Nanobody edits against a YlxR family protein

Target, a YlxR family protein from the Terrabacteria group (possibly a single domain of it): MTRKKHKPQRTCIVCRETQDKRALIRVVRTPEGRIIIDPTGKANGRGAYLCHQQSCWQKGLQKKLLANALKITPSAEDVVALQEYLDTKLAEV

Starting nanobody, numbered sequentially rather than by an antibody scheme: QVQLVESGGGLVQAGGTLKLSCAASGSTSGIVSMAWYRQAPGKQRELVASITSSGRTLYADSVKGRFTISKDNAENTLYLRMNSLKPEDTAVYYCKAFSDSDDDWEYYWGQGTQVTVSS

Predicted structure:
């Protein structure tokens, strides 16, 4: 009898749907307190997850929602950089 | 509250030039970045160029070397100078402002201005 594979699942902070974590965008608070996109899932720190749908990650950059998920108030500069990354790198796919 | 009004769109032939303007009014002191986005029919809205209050700029790869974003802080007006226009630049162009106010961030959008590039 083969044992079922465990697939880690995560919930999008915007739409609240749960998916395989590899199907979500990870936004991470690093140990230094910076907030970045983590495409590989390997960055150290607390993560929050968003769907690849543009409506989800555009809404997910709201101040209170990110602060609650990451337990830090994100800087405006970090959020501008996140917005730019998502709008230039992910929207092309 | 911030209001954004775009202008300067129009019909232009390929290879031509346009300059878009976005006048910002209201509570503009909290604006930390402004940007131009565009949306062609049937496509998702995409970032064209952005500029921060410190002057850092970013351009989409498709417009680098052809478009220039700038901001007149005294007039609170954002500009996009578009050179060497191509038919694929045809879209509605939107101005966006990101404001860092008291308890939350605010995002403001203009109504858009149409740019049509004929071959």
């Amino acid at each position: 009898m083969t044992r079922k594979k465990h697939k880690p699942q995560r919930t999008c902070i915007v739409c609240r749907e749960t998916q395989d974590k590899r199907a979500l965008i990870r936004v991470v608070r690093t140990p230094e307190g910076r907030i970045i996109i983590d495409p590989t899932g390997k960055a150290n720190g607390r993560g929050a997850y968003l769907c690849h749908q543009q409506s989800c990650w555009q809404k997910g950059l709201q101040k209170k929602l990110l602060a609650n998920a990451l337990k830090i108030t994100p800087s405006a500069e970090d959020v501008v950089a996140l917005q730019e990354y998502l709008d230039t790198k992910l929207a092309e796919v | 509250q911030v209001q954004l009004v775009e202008s300067g769109g129009g019909l232009v032939q390929a290879g031509g030039t346009l300059k878009l303007s976005c006048a910002a009014s209201g509570s503009t002191s909290g604006i930390v970045s402004m940007a131009w986005y565009r949306q062609a029919p049937g496509k998702q809205r995409e970032l064209v160029a952005s500029i921060t209050s410190s002057g850092r700029t970013l351009y989409a790869d498709s417009v680098k070397g052809r478009f220039t974003i700038s901001k007149d802080n005294a007039e609170n007006t954002l500009y996009l100078r578009m050179n060497s226009l191509k038919p694929e630049d045809t879209a509605v162009y939107y101005c966006k402002a990101f404001s860092d106010s008291d308890d939350d961030w605010e995002y403001y959008w203009g109504q858009g201005t149409q740019v049509t590039v004929s071959s």

All structures and binding effects below were computed, and none was measured.

1. Predicted binding verdict for S33G/S50N/D100G/W105P in the binder: much worsened. The mutant could not be placed reliably on the target, so the starting design remained the running best. In that design, S33 in CDR1 lay against target V80, S50 in CDR2 hydrogen-bonded to target E84, and D100 in CDR3 formed a salt bridge with target K63. W105, also in CDR3, spanned target L61, Q62, K63, P74 and V79. All these side chains changed together, so no single edit could be blamed.

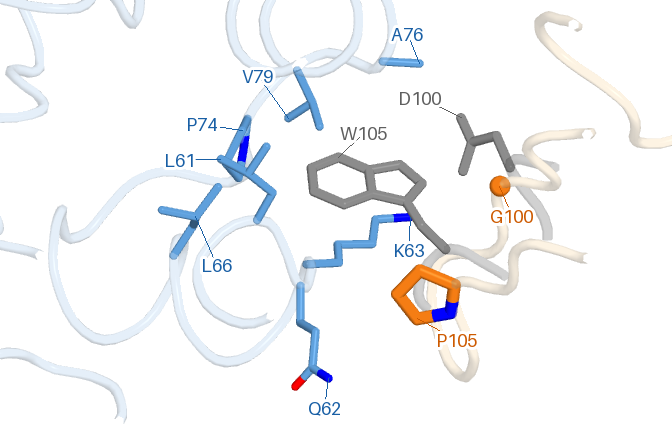
W105P/D100G laid onto the earlier pose near target L61, K63, P74 and V79, with old side chains gray, new ones orange and target residues blue. Each close-up shows one of several predicted models, with close polar atoms joined by dashes; a bond that most other predictions lack is treated as absent in the text.

2. It seemed from the prediction that L58F left affinity for the target higher. The CDR2 leucine had rested on target E84, while phenylalanine covered both E84 and T88, a turn further along the helix. Binder T52 also came into contact with target E77. The broader ring probably buried more of the helix surface, and this mutant became the running best.

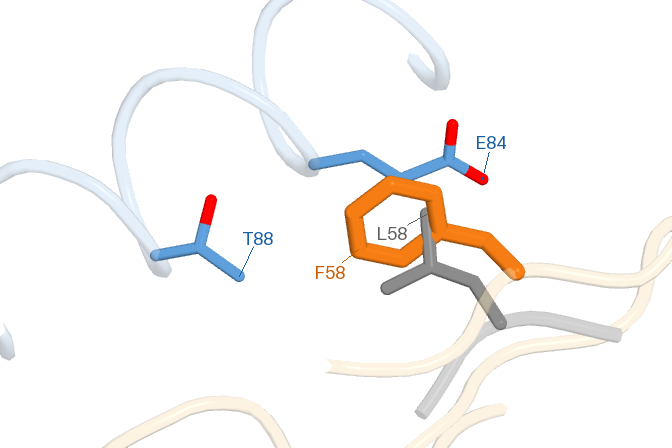
L58F beside target E84 and T88.

3. The expectation from modelling was that W105E greatly weakened binding. No dependable pose emerged, and the edit was dropped. Tryptophan had covered target L61, P74 and V79, along with Q62 and K63. Glutamate offered much less nonpolar surface and would be costly to bury there, which the nearby lysine apparently could not offset.

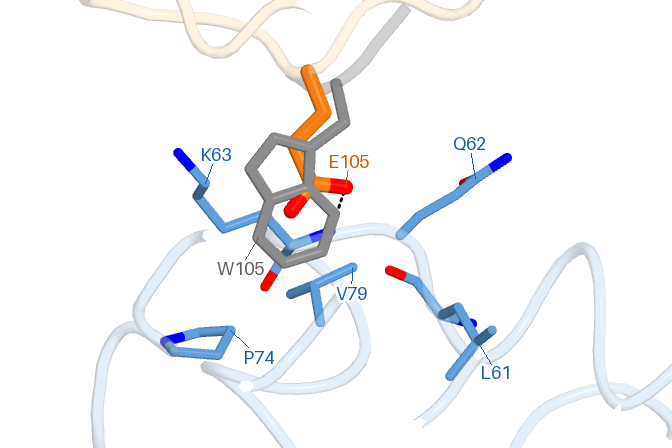
W105E among target L61, Q62, K63, P74 and V79.

4. For W105G, the computed verdict was far poorer binding. The model settled on no clear arrangement of the complex, and the running best was unchanged. Glycine left no side chain to cover the patch around target P74 and V79, and it may also have loosened CDR3. Since it added no charge, the result suggested that the tryptophan's contacts themselves had mattered.

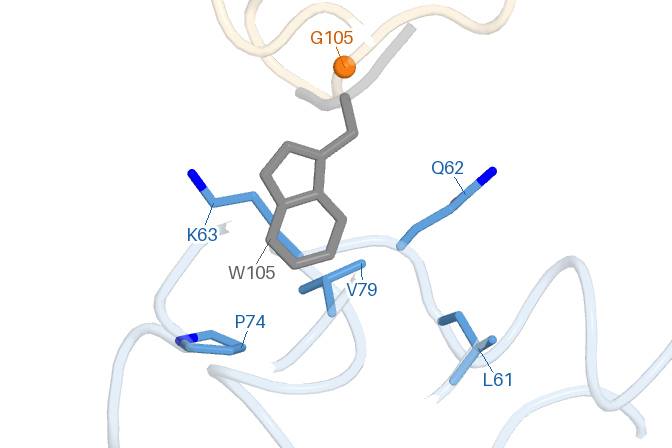
W105G with target L61, Q62, K63, P74 and V79.

5. R56I/W105Y appeared to leave predicted affinity much lower. The pose was again uncertain, and neither edit was kept. R56 in CDR2 had formed salt bridges with target E77 and E84, which isoleucine could not make. Tyrosine kept an aromatic ring at 105 but brought a hydroxyl to a largely nonpolar patch. Either edit, or both, could have been responsible.

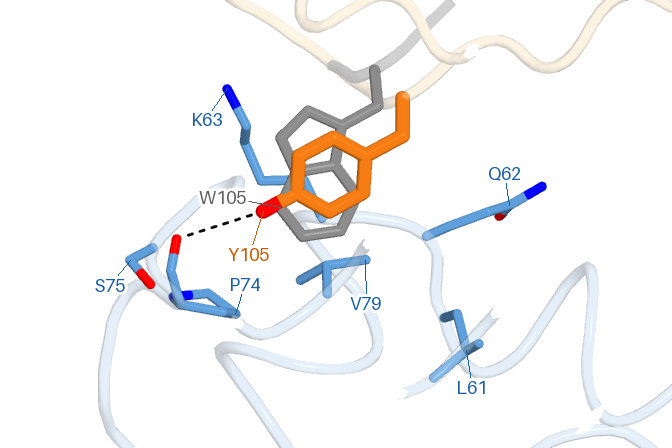
W105Y near target L61, Q62, K63, P74 and V79.

6. The model's estimate was that W105F strengthened binding. Phenylalanine gave up target L61, kept Q62, K63, P74 and V79, and added A76. In the binder framework, R45 and L47 gained backbone hydrogen bonds with target Q54 and D87 respectively, and D61 formed a salt bridge with target K89. Binder S33, S50 and T52 lost their contacts with target V80, E84 and E77. The smaller ring may have fitted the patch more closely and let the framework settle against the target. W105F joined L58F in the running best.

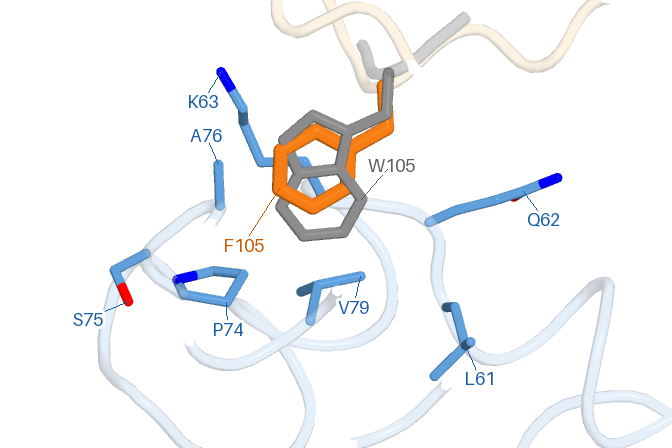
W105F among target L61, Q62, K63, P74, A76 and V79.

7. Modelled verdict on D100Q: binding worsened. The CDR3 aspartate had paired with target K63 and rested against A76, whereas neutral glutamine only grazed them. Binder S50 regained its hydrogen bond to target E84, but in this setting that seemed too little to replace the salt bridge. The running best kept D100.

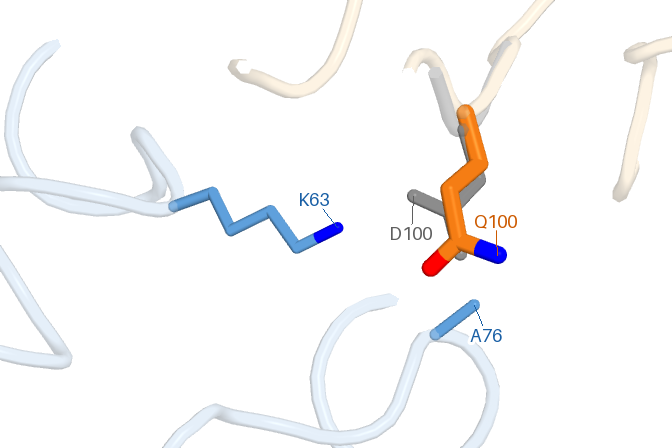
D100Q near target K63 and A76.

8. F98L/D100Q/D102G/D104N, all in CDR3, seemed to raise predicted affinity. F98 had lain against target A76, V79 and V80, while leucine only brushed the valines. Q100 traded the salt bridge with target K63 for a hydrogen bond to the backbone of target P74. At 102, a faint contact moved from target K63 to T73. N104 lacked the aspartate's hydrogen bond to the K63 backbone but lay along target K63 and K64.

   Elsewhere, binder D103 reached target K64 and binder Y37 bonded to target Q83, while L47 and S101 lost backbone hydrogen bonds. Because D100Q alone had been unfavorable, the gain probably depended on the loop adjusting as a whole, and no one edit could take the credit. All four entered the running best.

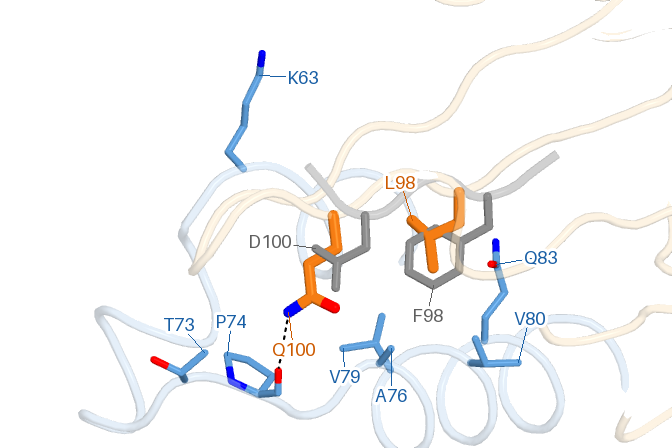
F98L/D100Q near target K63, P74, A76, V79 and V80.

9. F105W was expected to weaken binding sharply. Phenylalanine had contacted target Q62, P74 and V79, with a backbone-to-backbone hydrogen bond to K63. Tryptophan lacked that bond and lay against target S75, A76 and V79 instead. Binder Y37 lost its bond to target Q83, and binder Q44 and R45 let go of target Q54. The starting design had accommodated tryptophan, but the edited loop apparently could not seat it in the same way. F105 stayed.

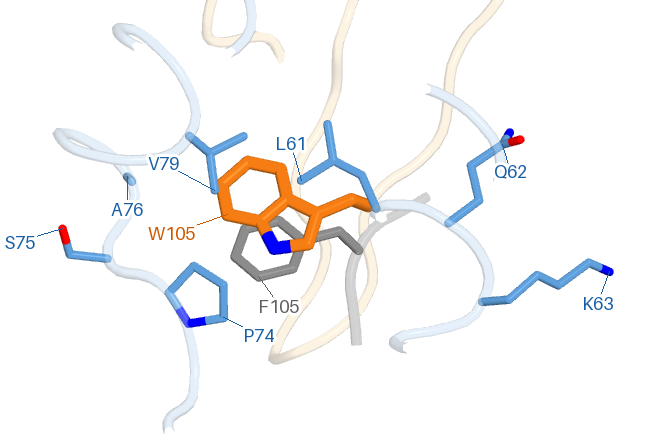
F105W among target Q62, K63, P74, S75, A76 and V79.

10. The predicted verdict on V32K/S33A in CDR1 was improved binding. Lysine rested on target A76 as valine had, and alanine touched target V80 more lightly than serine. The clearer changes were in CDR2, where binder T52 and S54 both gained hydrogen bonds to target E77, although binder Y37 and Q44 lost contacts with target Q83 and Q54. The benefit may therefore have been indirect, and it could not be assigned to either edit. This mutant became the running best.

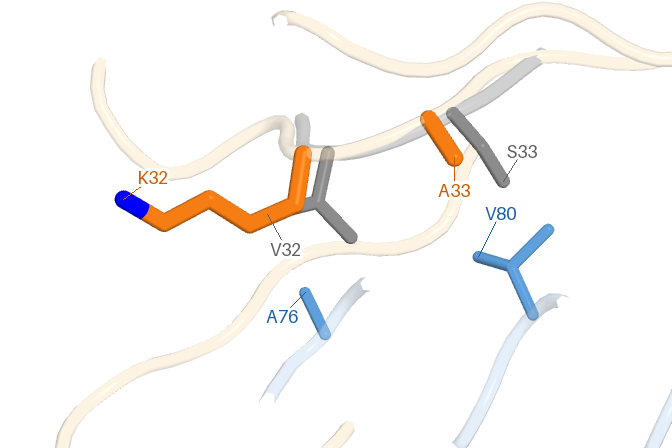
V32K/S33A beside target A76 and V80.

11. K32V/L98F/N104D/F105I looked to leave computed affinity far lower. The first three edits restored starting residues: V32 still touched target A76, F98 lay against target V80 and Q83, and D104 formed a salt bridge with target K64. Isoleucine at 105 kept target A76 and V79 but lost Q62, P74 and the backbone bond to K63. Binder Q100 and D103 also lost contacts with the target. Losing the ring was a plausible cause, though this mutant did not isolate it. None of the edits was kept.

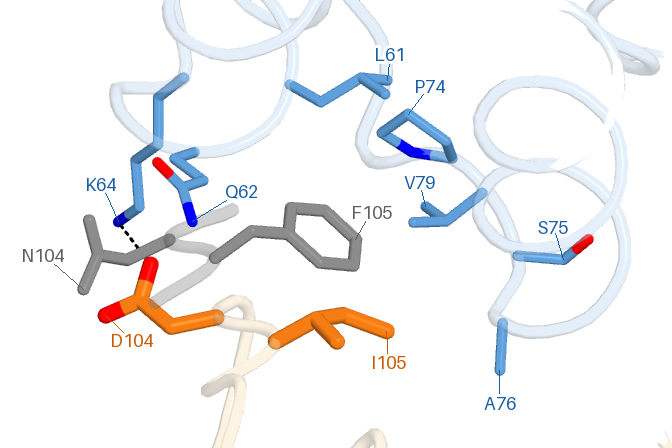
F105I/N104D near target Q62, K64, P74, A76 and V79.

12. The prediction was that S99E/F105L weakened binding greatly. Position 99 in CDR3 made no lasting target contact as either serine or glutamate. Leucine at 105 held only target V79, and the backbone bond to target K63 disappeared. Binder Q100 lost its bond to target P74, and binder D103 parted from target A67 and T73. The contacts pointed toward the leucine, although an effect of E99 on loop shape remained possible. The running best stood.

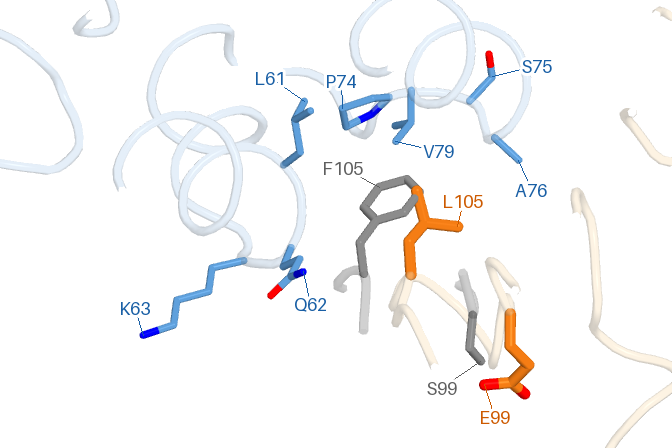
F105L/S99E with target Q62, K63, P74, A76 and V79.

13. Computed verdict for T52Y/R56K in CDR2: binding worsened. T52 had hydrogen-bonded to target E77 and touched V80, whereas tyrosine lay along target V80, Q83 and E84 and bonded to D87. Lysine kept the arginine's salt bridge to target E84 but not the one to E77. The whole pose shifted, with binder S50 switching from target E84 to D87 and binder Y37 losing D87. The new contacts apparently did not repay the weaker hold on E77 and the displacement. Both edits were dropped.

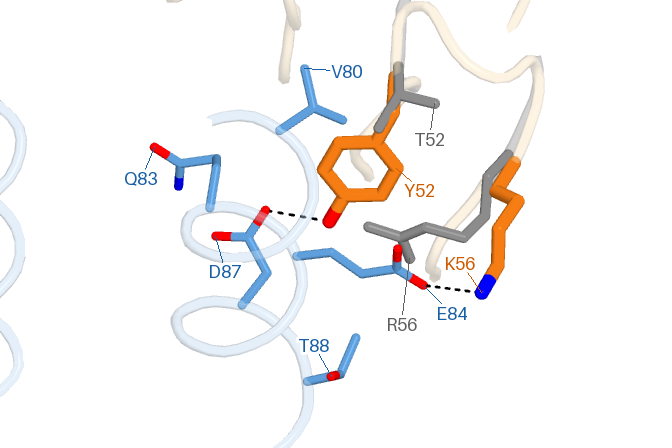
T52Y/R56K, with the old binder laid onto the new pose, near target V80, Q83, E84, D87 and T88.

14. S50V appeared to reduce predicted affinity severely. The mutant had no trustworthy placement on the target and was set aside. Valine could not make the CDR2 serine's hydrogen bond to target E84. That bond had also been absent from the improved mutant 6, so its loss was probably only part of the explanation. A branched, nonpolar side chain may also have crowded the glutamate and kept water from it.

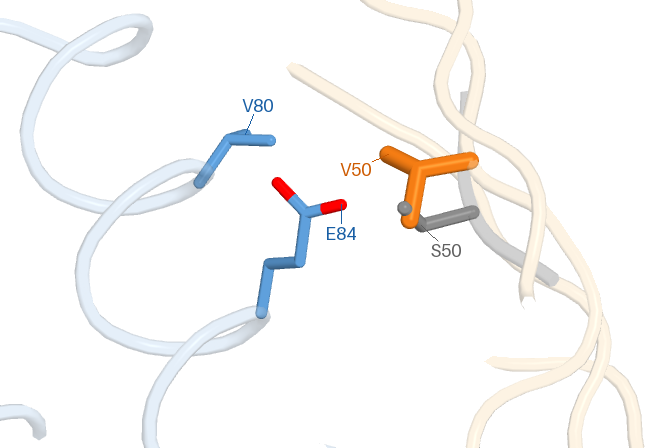
S50V beside target V80 and E84.

15. F105W, now on the background carrying K32 and A33, was estimated to weaken binding greatly. Tryptophan reached target L61, A76 and V79 but lost Q62, P74 and the backbone bond to K63. Binder Y107 gained target Q58, while binder Q100, D103 and N104 lost contacts with target P74, A67 and K63 respectively. As in mutant 9, the larger ring seemed to unsettle the edited CDR3, and the running best retained phenylalanine.

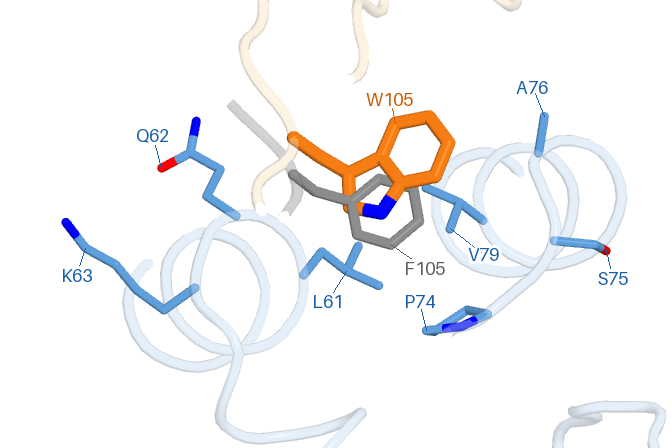
F105W with target L61, Q62, K63, P74, A76 and V79.

16. The modelled verdict on T28I was that binding held about steady. Neither threonine nor isoleucine at this CDR1 position made a persistent contact with the target, so the added nonpolar surface presumably had nothing to bury against. The edit was not carried forward.

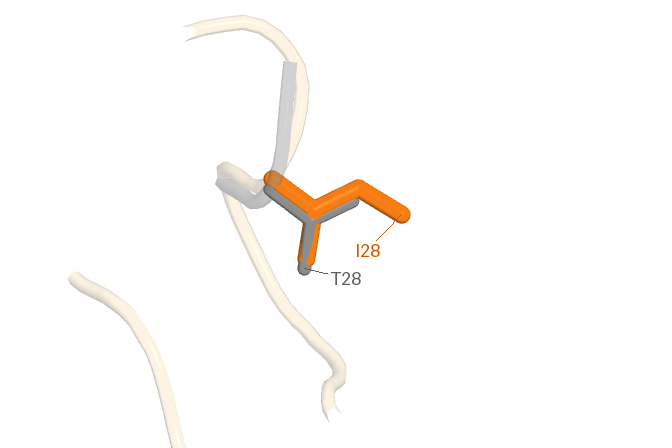
T28I, with no target residue close enough to be drawn.

17. F105L seemed to leave predicted affinity much lower. Leucine touched only target V79, losing Q62, P74, A76 and the backbone bond to K63. Binder Q100 and D103 lost the same contacts as in mutant 12, showing that F105L could produce those losses without S99E. Nonpolar character alone was apparently insufficient, and the flat ring probably helped hold the neighboring CDR3 residues in place. The edit was dropped.

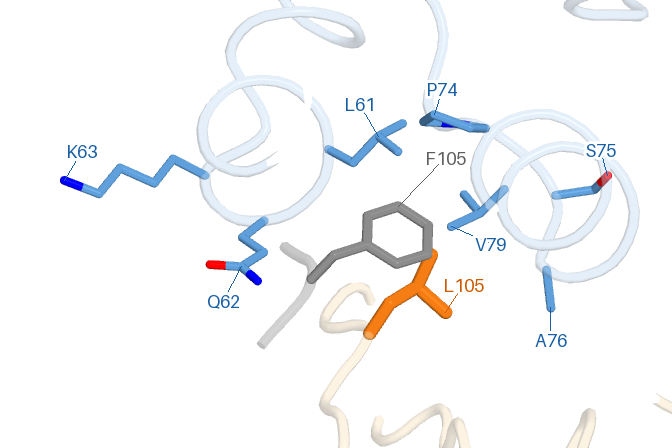
F105L among target Q62, K63, P74, A76 and V79.

The best design overall was mutant 10, which carried V32K/S33A/L58F/F98L/D100Q/D102G/D104N/W105F relative to the start. It was predicted to bind far better than the starting nanobody, and its interface was modelled with confidence.

Final sequence: QVQLVESGGGLVQAGGTLKLSCAASGSTSGIKAMAWYRQAPGKQRELVASITSSGRTFYADSVKGRFTISKDNAENTLYLRMNSLKPEDTAVYYCKALSQSGDNFEYYWGQGTQVTVSS

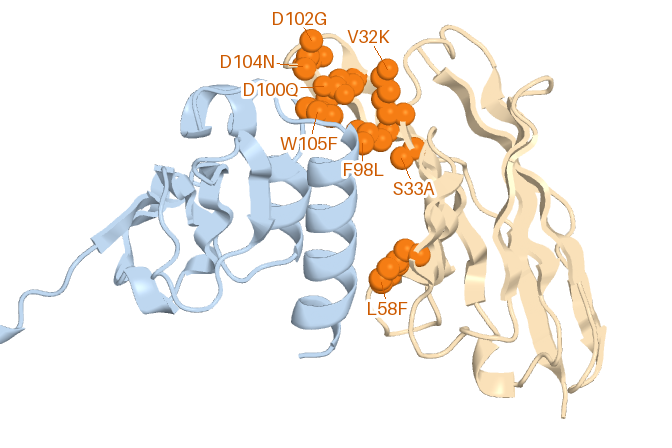
The whole final complex, with the target pale blue, the binder pale orange and the side chains that differ from the start as orange spheres.

On this target, the predictions favored a phenylalanine at binder position 105, set against target Q62, P74, A76 and V79 with its backbone bonded to K63. Tryptophan was workable in the starting loop but poor in the edited one. Leucine, glutamate and glycine were each strongly disfavored, while proline, tyrosine and isoleucine appeared only in unfavorable combinations. Around the ring, the preferred CDR3 placed Q100 on the backbone of target P74, D103 against target K64, A67 and T73, and N104 along target K63 and K64. Its edits were favored as a set, since removing the charge at 100 alone lowered predicted binding.

Along the target's acidic helix face, the predictions favored small hydrogen-bonding side chains and a positive charge: binder S50 to target E84, binder T52 and S54 to target E77, and binder R56 bridging both glutamates. An aromatic ring at binder 58 covered target E84 and T88. Framework Y37 and L47 held target D87, framework R45 bonded to target Q54, and the CDR1 pair K32 and A33 suited the region by target A76 and V80. The edits to avoid here were valine at 50 and tyrosine at 52 combined with lysine at 56, while isoleucine at 28, away from the interface, brought no predicted gain.